# Fitting a helical minibinder to an NlpC/P60 protein

A phenylalanine on one of the target's helices offers a broad aromatic face to an approaching binder, with a stretch of hydrophobic strand residues nearby. The target is an NlpC/P60 family protein from Lachnospiraceae, possibly just one domain of it, and the binder has 75 residues and three helices. All structures and binding effects here are computed, and none is measured.

Target sequence: MQFVGNPYVYGGTSLTNGADCSGFVMSVYKNFGVSLPHSSSADRNVGTDVGGLENAQPGDIVCYTGHVGIYIGDGQIVHASTASTGIKISEADYRTPVAVRRVLP

Starting binder: DSDDEDDSSEEAEEEIMLLLATLAIALRIEPSPEIIRRYLKKARRKVEESGNPELKKLFRILEKKAKKVIAKMEQ

In silico complex, binder last:
């Protein structure tokens, strides 16, 4: 795992087109040396519970029933929404989150 | 003349979204001011090329936070 600013290899930042949501989150965090499960349900229990979107900070993992994304600020997430839509930005409360988790120090 | 393929705007916006997610995480782990500046420069260029106002707005929010983080790290 490398933190230093390597240029992305073809799949480094776009490998999750059509992949499940947790694979996207796992792949992004791998670039920072953080191992996350390839499972949206397991992602609900990683790190620390921040108590909801009101307390979310960029990088936090926003979990939904059957889905997960990365909070990027201003009430928004980036996520691999579906196999047909790829990676997109949505309002973090477009669905009711079941957890907001923080895995960074 | 294939400078702008039919799919290029979707791929460019996906790349920007990944860069913004990466930047958001970098601001939490604070790897170094140099690394954060590198992500900022790349994201700024791509966002400006896209012309997408939603991405510009998000970038500016992250940029403001990044400047504060860099200032803290360099103090």
């Amino acid at each position: 795992m490398q933190f230093v600013g390597n240029p992305y290899v073809y799949g480094g930042t776009s490998l999750t087109n059509g992949a499940d949501c947790s694979g996207f989150v796992m792949s992004v965090y791998k670039n920072f040396g953080v191992s996350l499960p390839h499972s949206s349900s397991a992602d609900r229990n990683v790190g620390t519970d921040v108590g909801g979107l009101e307390n979310a900070q960029p990088g936090d993992i926003v979990c939904y029933t059957g889905h997960v994304g990365i909070y990027i600020g201003d009430g928004q997430i980036v996520h691999a929404s579906t196999a047909s839509t790829g990676i997109k930005i949505s309002e973090a409360d477009y669905r009711t989150p079941v957890a907001v988790r923080r895995v960074l120090p | 003349d294939s400078d702008d393929e039919d799919d290029s705007s979707e791929e460019a916006e996906e790349e920007i979204m990944l860069l913004l997610a990466t930047l958001a995480i970098a601001l939490r782990i604070e790897p170094s001011p140099e690394i954060i500046r590198r992500y900022l420069k790349k994201a700024r260029r791509k966002v400006e090329e896209s012309g997408n106002p939603e991405l510009k707005k998000l970038f500016r929010i992250l940029e403001k936070k990044a400047k504060k983080v860099i200032a803290k790290m360099e103090q």

The binder's first helix runs from the target's I87 to that phenylalanine, F32, while its third helix meets the target's I72, D74 and I89. Every substitution is in the binder, and each candidate is built on and compared with the incumbent, the best design so far.

## 1. A26→P

A26→P gives a poorer predicted binder. The alanine rests against the target's F32, but with proline the model finds no reliable binding arrangement. Proline cannot donate a backbone hydrogen bond, so it probably disturbs the first helix.

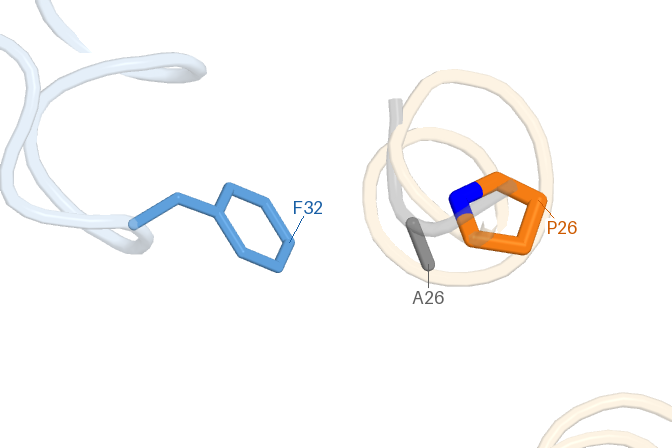
A26→P beside the target's F32, with the old side chain gray, the new one orange and target residues blue. Each close-up shows one of several predicted models, with close polar atoms joined by dashes; the description keeps to bonds found in a majority of the models.

## 2. A21→K

With A21→K, predicted affinity decreases. The alanine only grazes the target's I72 and V78, and the lysine version has no convincing placement. A long, charged side chain likely fits badly in this tight, oily space.

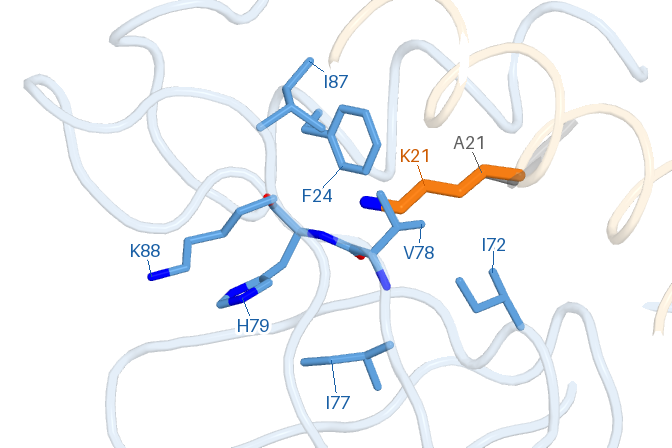
A21→K, laid onto the earlier design's pose, near the target's F24, I72, V78 and I87.

## 3. I25→Y and I29→N

The pairing of I25→Y and I29→N underperforms in silico. I25 sits against the target's V28, Y29 and F32, and I29 against its F3, F32 and L104. Once they change, the complex cannot be modelled with confidence. Tyrosine's bulk, asparagine's polarity or both may be responsible.

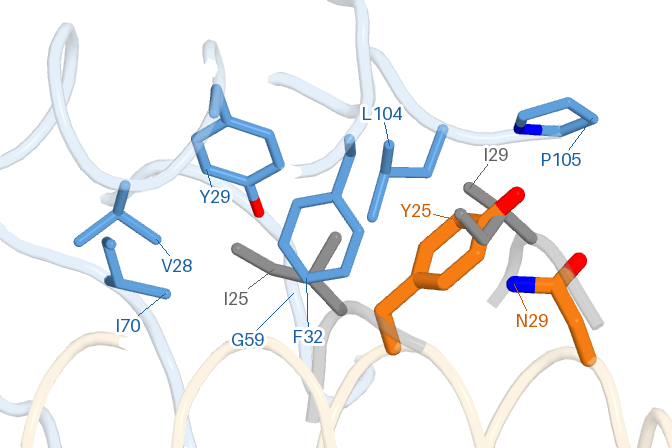
I25→Y and I29→N among the target's V28, Y29, F32 and L104.

## 4. L19→K

L19→K leaves predicted affinity essentially unchanged. Neither side chain keeps a consistent hold on the target, which may be why a charge is tolerated here. The starting design remains the incumbent.

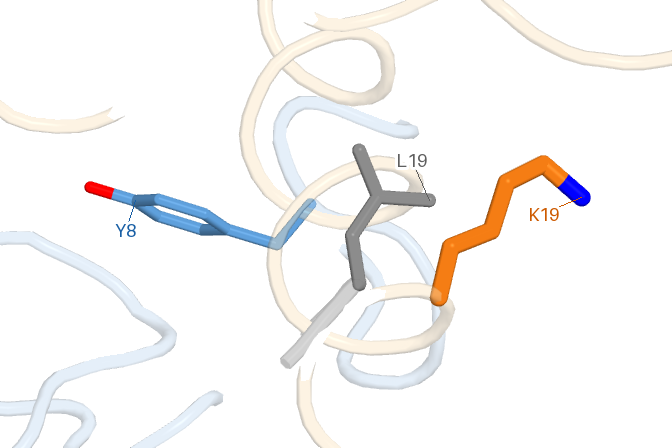
L19→K with the target's Y8.

## 5. E14→Q and K42→M

Together, E14→Q and K42→M make a far better predicted binder. Glutamine keeps the glutamate's contact with the target's I87, adds T16, and hydrogen-bonds to the I87 backbone. Its amide can donate a hydrogen bond, which a charged glutamate cannot. On the second helix, M42 reaches the target's Y8, where lysine had no lasting partner.

The binder's A21, I25 and P31 also gain contacts with the target's V78, I70 and F32 respectively, while its R28 leaves L104. Neither substitution can take the credit alone, and both pass into the new incumbent.

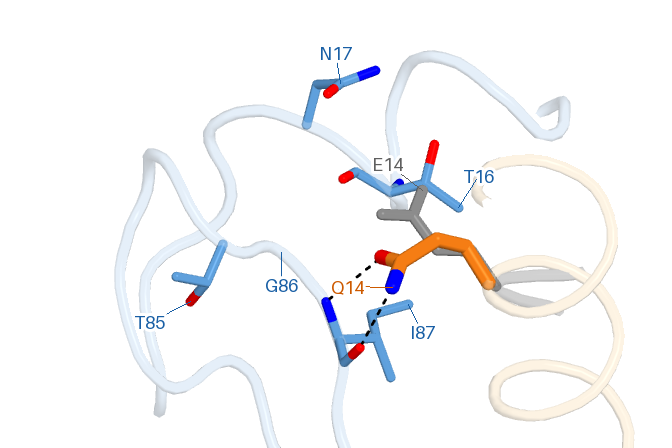
E14→Q near the target's T16, G86 and I87.

## 6. T22→M

By the model, T22→M is about as likely to bind as the incumbent. Threonine touches the target's F32, and methionine extends to V28 and N31 as well. The wider contact brings no evident benefit, so threonine stays.

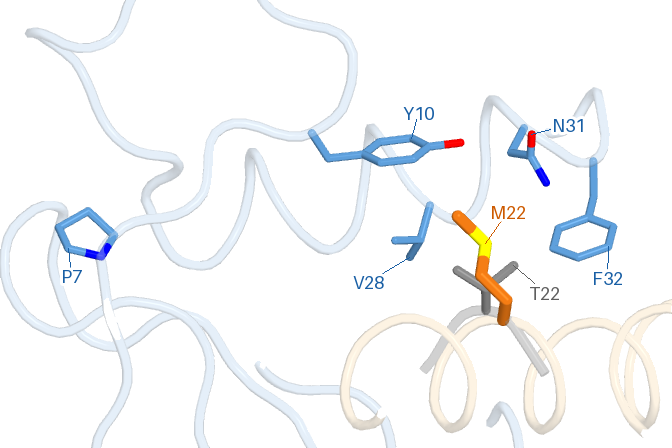
T22→M beside the target's V28, N31 and F32.

## 7. M17→I and T22→M

Predicted affinity decreases sharply with M17→I and T22→M. Isoleucine keeps the methionine's contacts with the target's I87, K88 and I89 and adds V78, while M22 spreads from F32 to P7, V28 and N31. However, the binder's Q14 loses its backbone hydrogen bond, and its I25 and A26 lose contacts.

Since T22→M alone is neutral, suspicion falls on position 17. Isoleucine branches close to the backbone and may keep the helix from settling as flexible methionine allows.

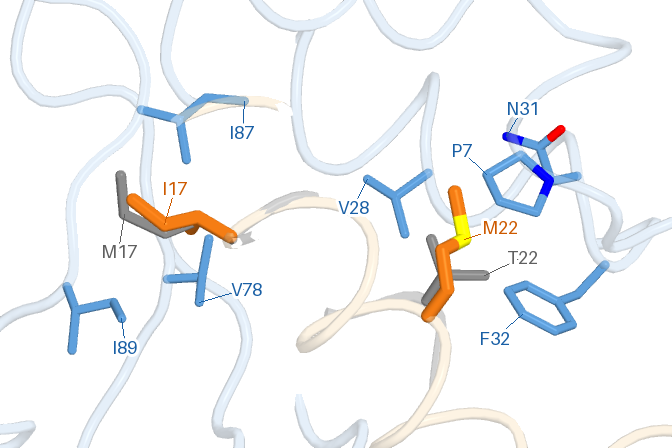
M17→I and T22→M with the target's V28, F32, V78, I87 and I89.

## 8. S2→N and K57→R

The candidate with S2→N and K57→R outperforms the incumbent in silico and replaces it. Position 2, in a loop, makes no sustained contact either way. On the third helix, arginine preserves the lysine's salt bridge to the target's D74, while the binder's L58 loses I72. Arginine's forked tip can pair well with a carboxylate, but the contacts do not explain the gain or show which substitution supplies it.

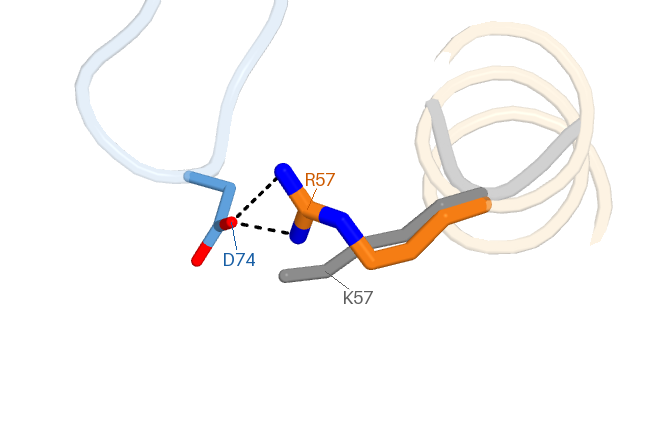
K57→R opposite the target's D74.

## 9. I29→L

I29→L is expected to be a much weaker binder. Isoleucine lies against the target's Y29, F32 and P105. Leucine gives up Y29 and picks up M1, F3 and L104, while the binder's I25 loses I70 and its P31 loses F32. The two side chains are isomers, so the inference is that shape matters here along with hydrophobicity.

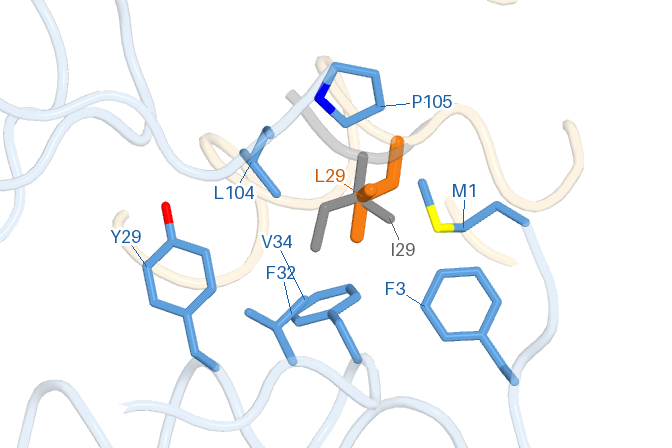
I29→L among the target's M1, F3, Y29, F32, L104 and P105.

## 10. A21→T and L62→I

Combining A21→T with L62→I produces a far poorer predicted binder. Threonine keeps the target's I70 but trades V78 for F24 and V28. On the third helix, isoleucine loses the leucine's hold on the target's P58 and I72. The binder shifts, and its Q14 hydrogen bond disappears. Crowding at 21 would agree with the lysine result, though the lost packing at 62 could matter as much.

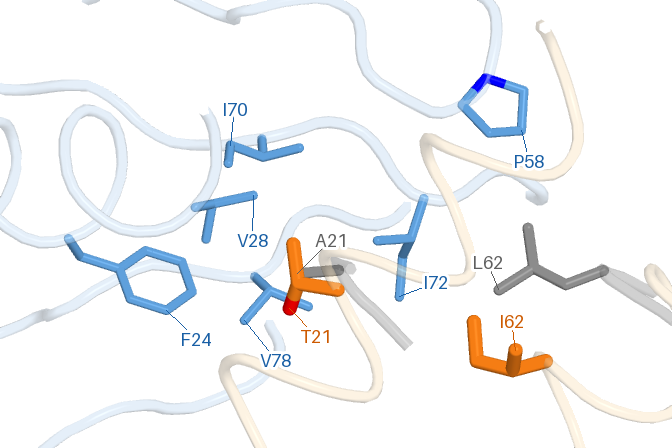
A21→T and L62→I near the target's F24, P58, I70, I72 and V78.

## 11. L18→D and L19→S

With L18→D and L19→S, the design is much less likely to bind, by the model. L18 nestles against the target's Y8, L15 and F24, and L19 now touches Y8 too. Aspartate retains only L15, serine has no stable partner, and the binder docks differently. Short polar side chains are presumably poor cover for this hydrophobic surface.

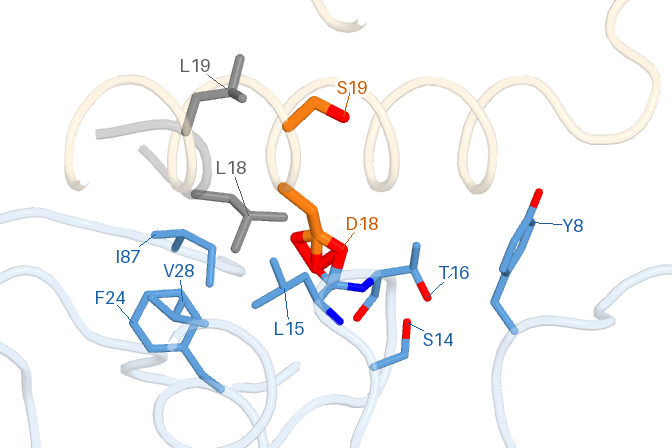
L18→D and L19→S near the target's Y8, L15 and F24.

## 12. L18→K and I29→T

L18→K with I29→T underperforms badly in silico. Lysine gives up the leucine's packing and merely brushes the target's F24, S27 and V28. Threonine exchanges the target's Y29, F32 and P105 for L104. The binder moves and again loses the Q14 hydrogen bond. Both positions become more polar, so either could be the cause.

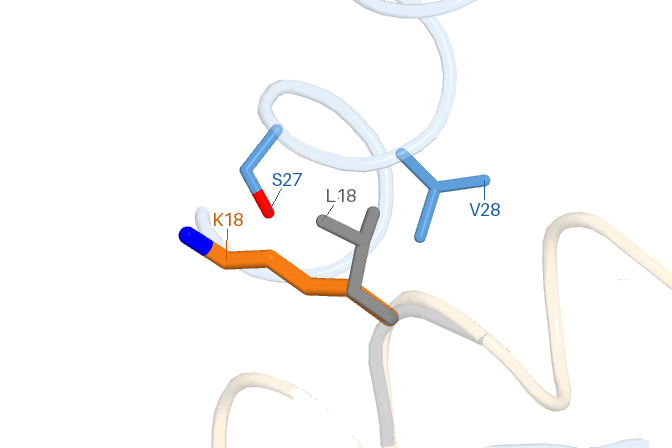
L18→K by the target's S27 and V28, with the old binder laid onto the new pose.

## 13. I25→V

I25→V is expected to be a stronger binder and becomes the incumbent. Valine is one carbon smaller, yet touches the same target residues: V28, Y29, F32 and I70. Elsewhere, the binder's L19 and M42 release the target's Y8. The contacts offer no clear reason for the gain, although a snug site would fit both this result and the earlier loss involving tyrosine.

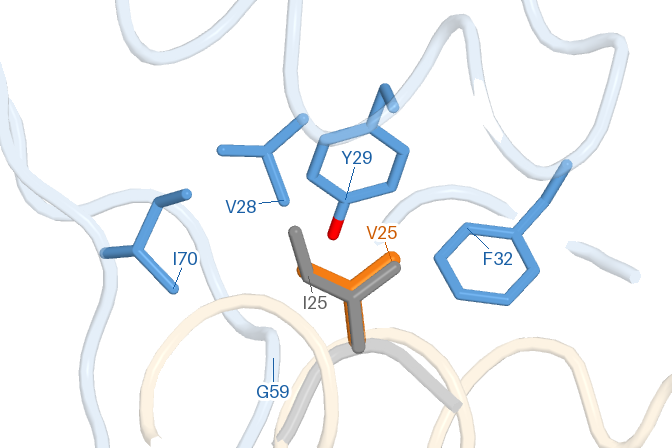
I25→V among the target's V28, Y29, F32 and I70.

## 14. A24→F

After A24→F, predicted affinity decreases steeply. Alanine fits against the target's P58 and I72, whereas phenylalanine keeps only I72. The binder shifts, its V25 losing I70 and its P31 losing F32. The ring is probably too large for the gap.

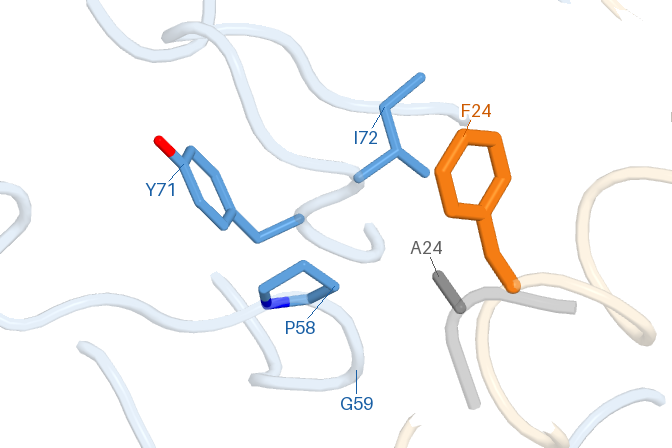
A24→F beside the target's P58, G59, Y71 and I72.

## 15. L18→M and L58→I

L18→M plus L58→I yields a poorer predicted binder. Methionine keeps the target's L15 and F24 but swaps F3 for I87. Isoleucine holds the target's I89 and adds I72 and Q76, while the binder's L62 loses I72. Both substitutions are hydrophobic, which hints at a problem of shape, though their effects cannot be separated.

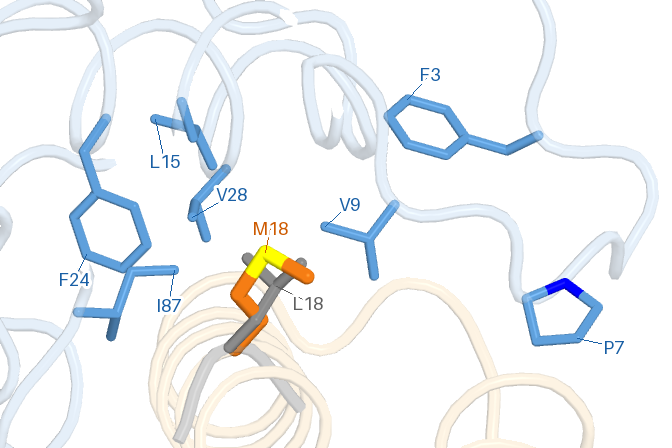
L18→M near the target's F3, L15, F24 and I87.

## 16. I35→V

I35→V makes no appreciable difference in silico. This second-helix isoleucine just skims the target's F32, and valine skims V4 and F32. The position seems too peripheral for a small trim to matter, and I35 stays.

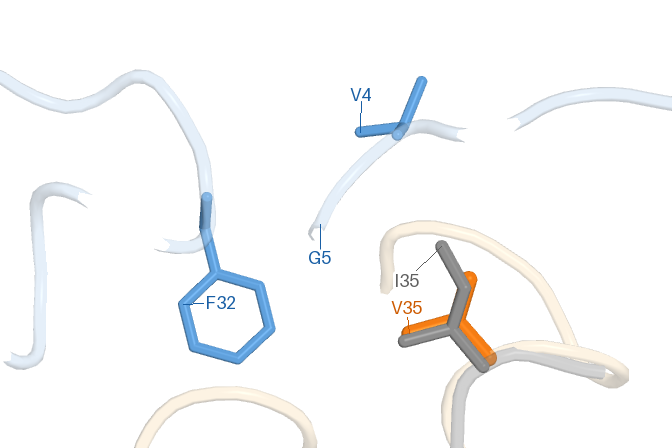
I35→V near the target's V4, G5 and F32.

## 17. E15→N and T22→M

Predicted affinity holds roughly level with E15→N and T22→M. Asparagine faintly touches the target's P7, where glutamate had no regular contact, and methionine again adds V28 and N31 to F32. The binder's Y39 gains a hydrogen bond to N31, while its Q14 stops packing against I87. Any gains and losses apparently balance, and neither substitution is kept.

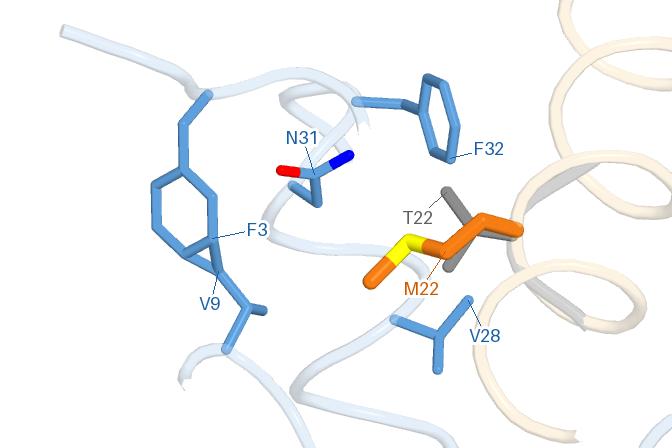
T22→M with the target's V28, N31 and F32.

## What this target wants

The best design is candidate 13, carrying S2→N, E14→Q, I25→V, K42→M and K57→R. It is a far better predicted binder than the start, with a confidently modelled interface.

Final binder: DNDDEDDSSEEAEQEIMLLLATLAVALRIEPSPEIIRRYLKMARRKVEESGNPELKRLFRILEKKAKKVIAKMEQ

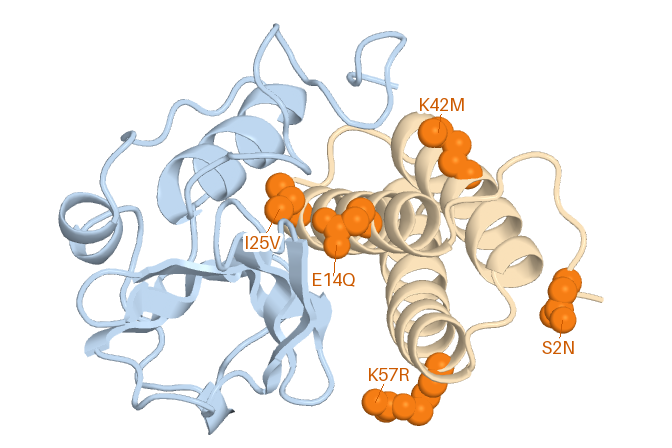
The final complex, with the target pale blue, the binder pale orange and side chains that differ from the start as orange spheres.

The predictions favor a closely fitted, mostly hydrophobic first helix. Binder Q14 hydrogen-bonds to the target's I87 backbone, flexible M17 lies along its I87 to I89, and L18 covers its F3, L15 and F24. Alanines suit the tight spaces at binder positions 21, 24 and 26, while branched V25 and I29 meet the target's Y29 and F32.

In support, the binder's Y39 and M42 reach the target's M1. On the third helix, the predictions favor arginine opposite the target's D74 and leucines at 58 and 62, though these are only tested in pairs with other substitutions. Binder positions 15, 19, 22 and 35 tolerate some change.

The predictions argue against proline at 26, extra bulk at 21, 24 or 25, and polar replacements at 18 or 29. Even swaps between leucine and isoleucine call for caution, because on this target the modelled fit appears to matter more than how many residues a side chain touches.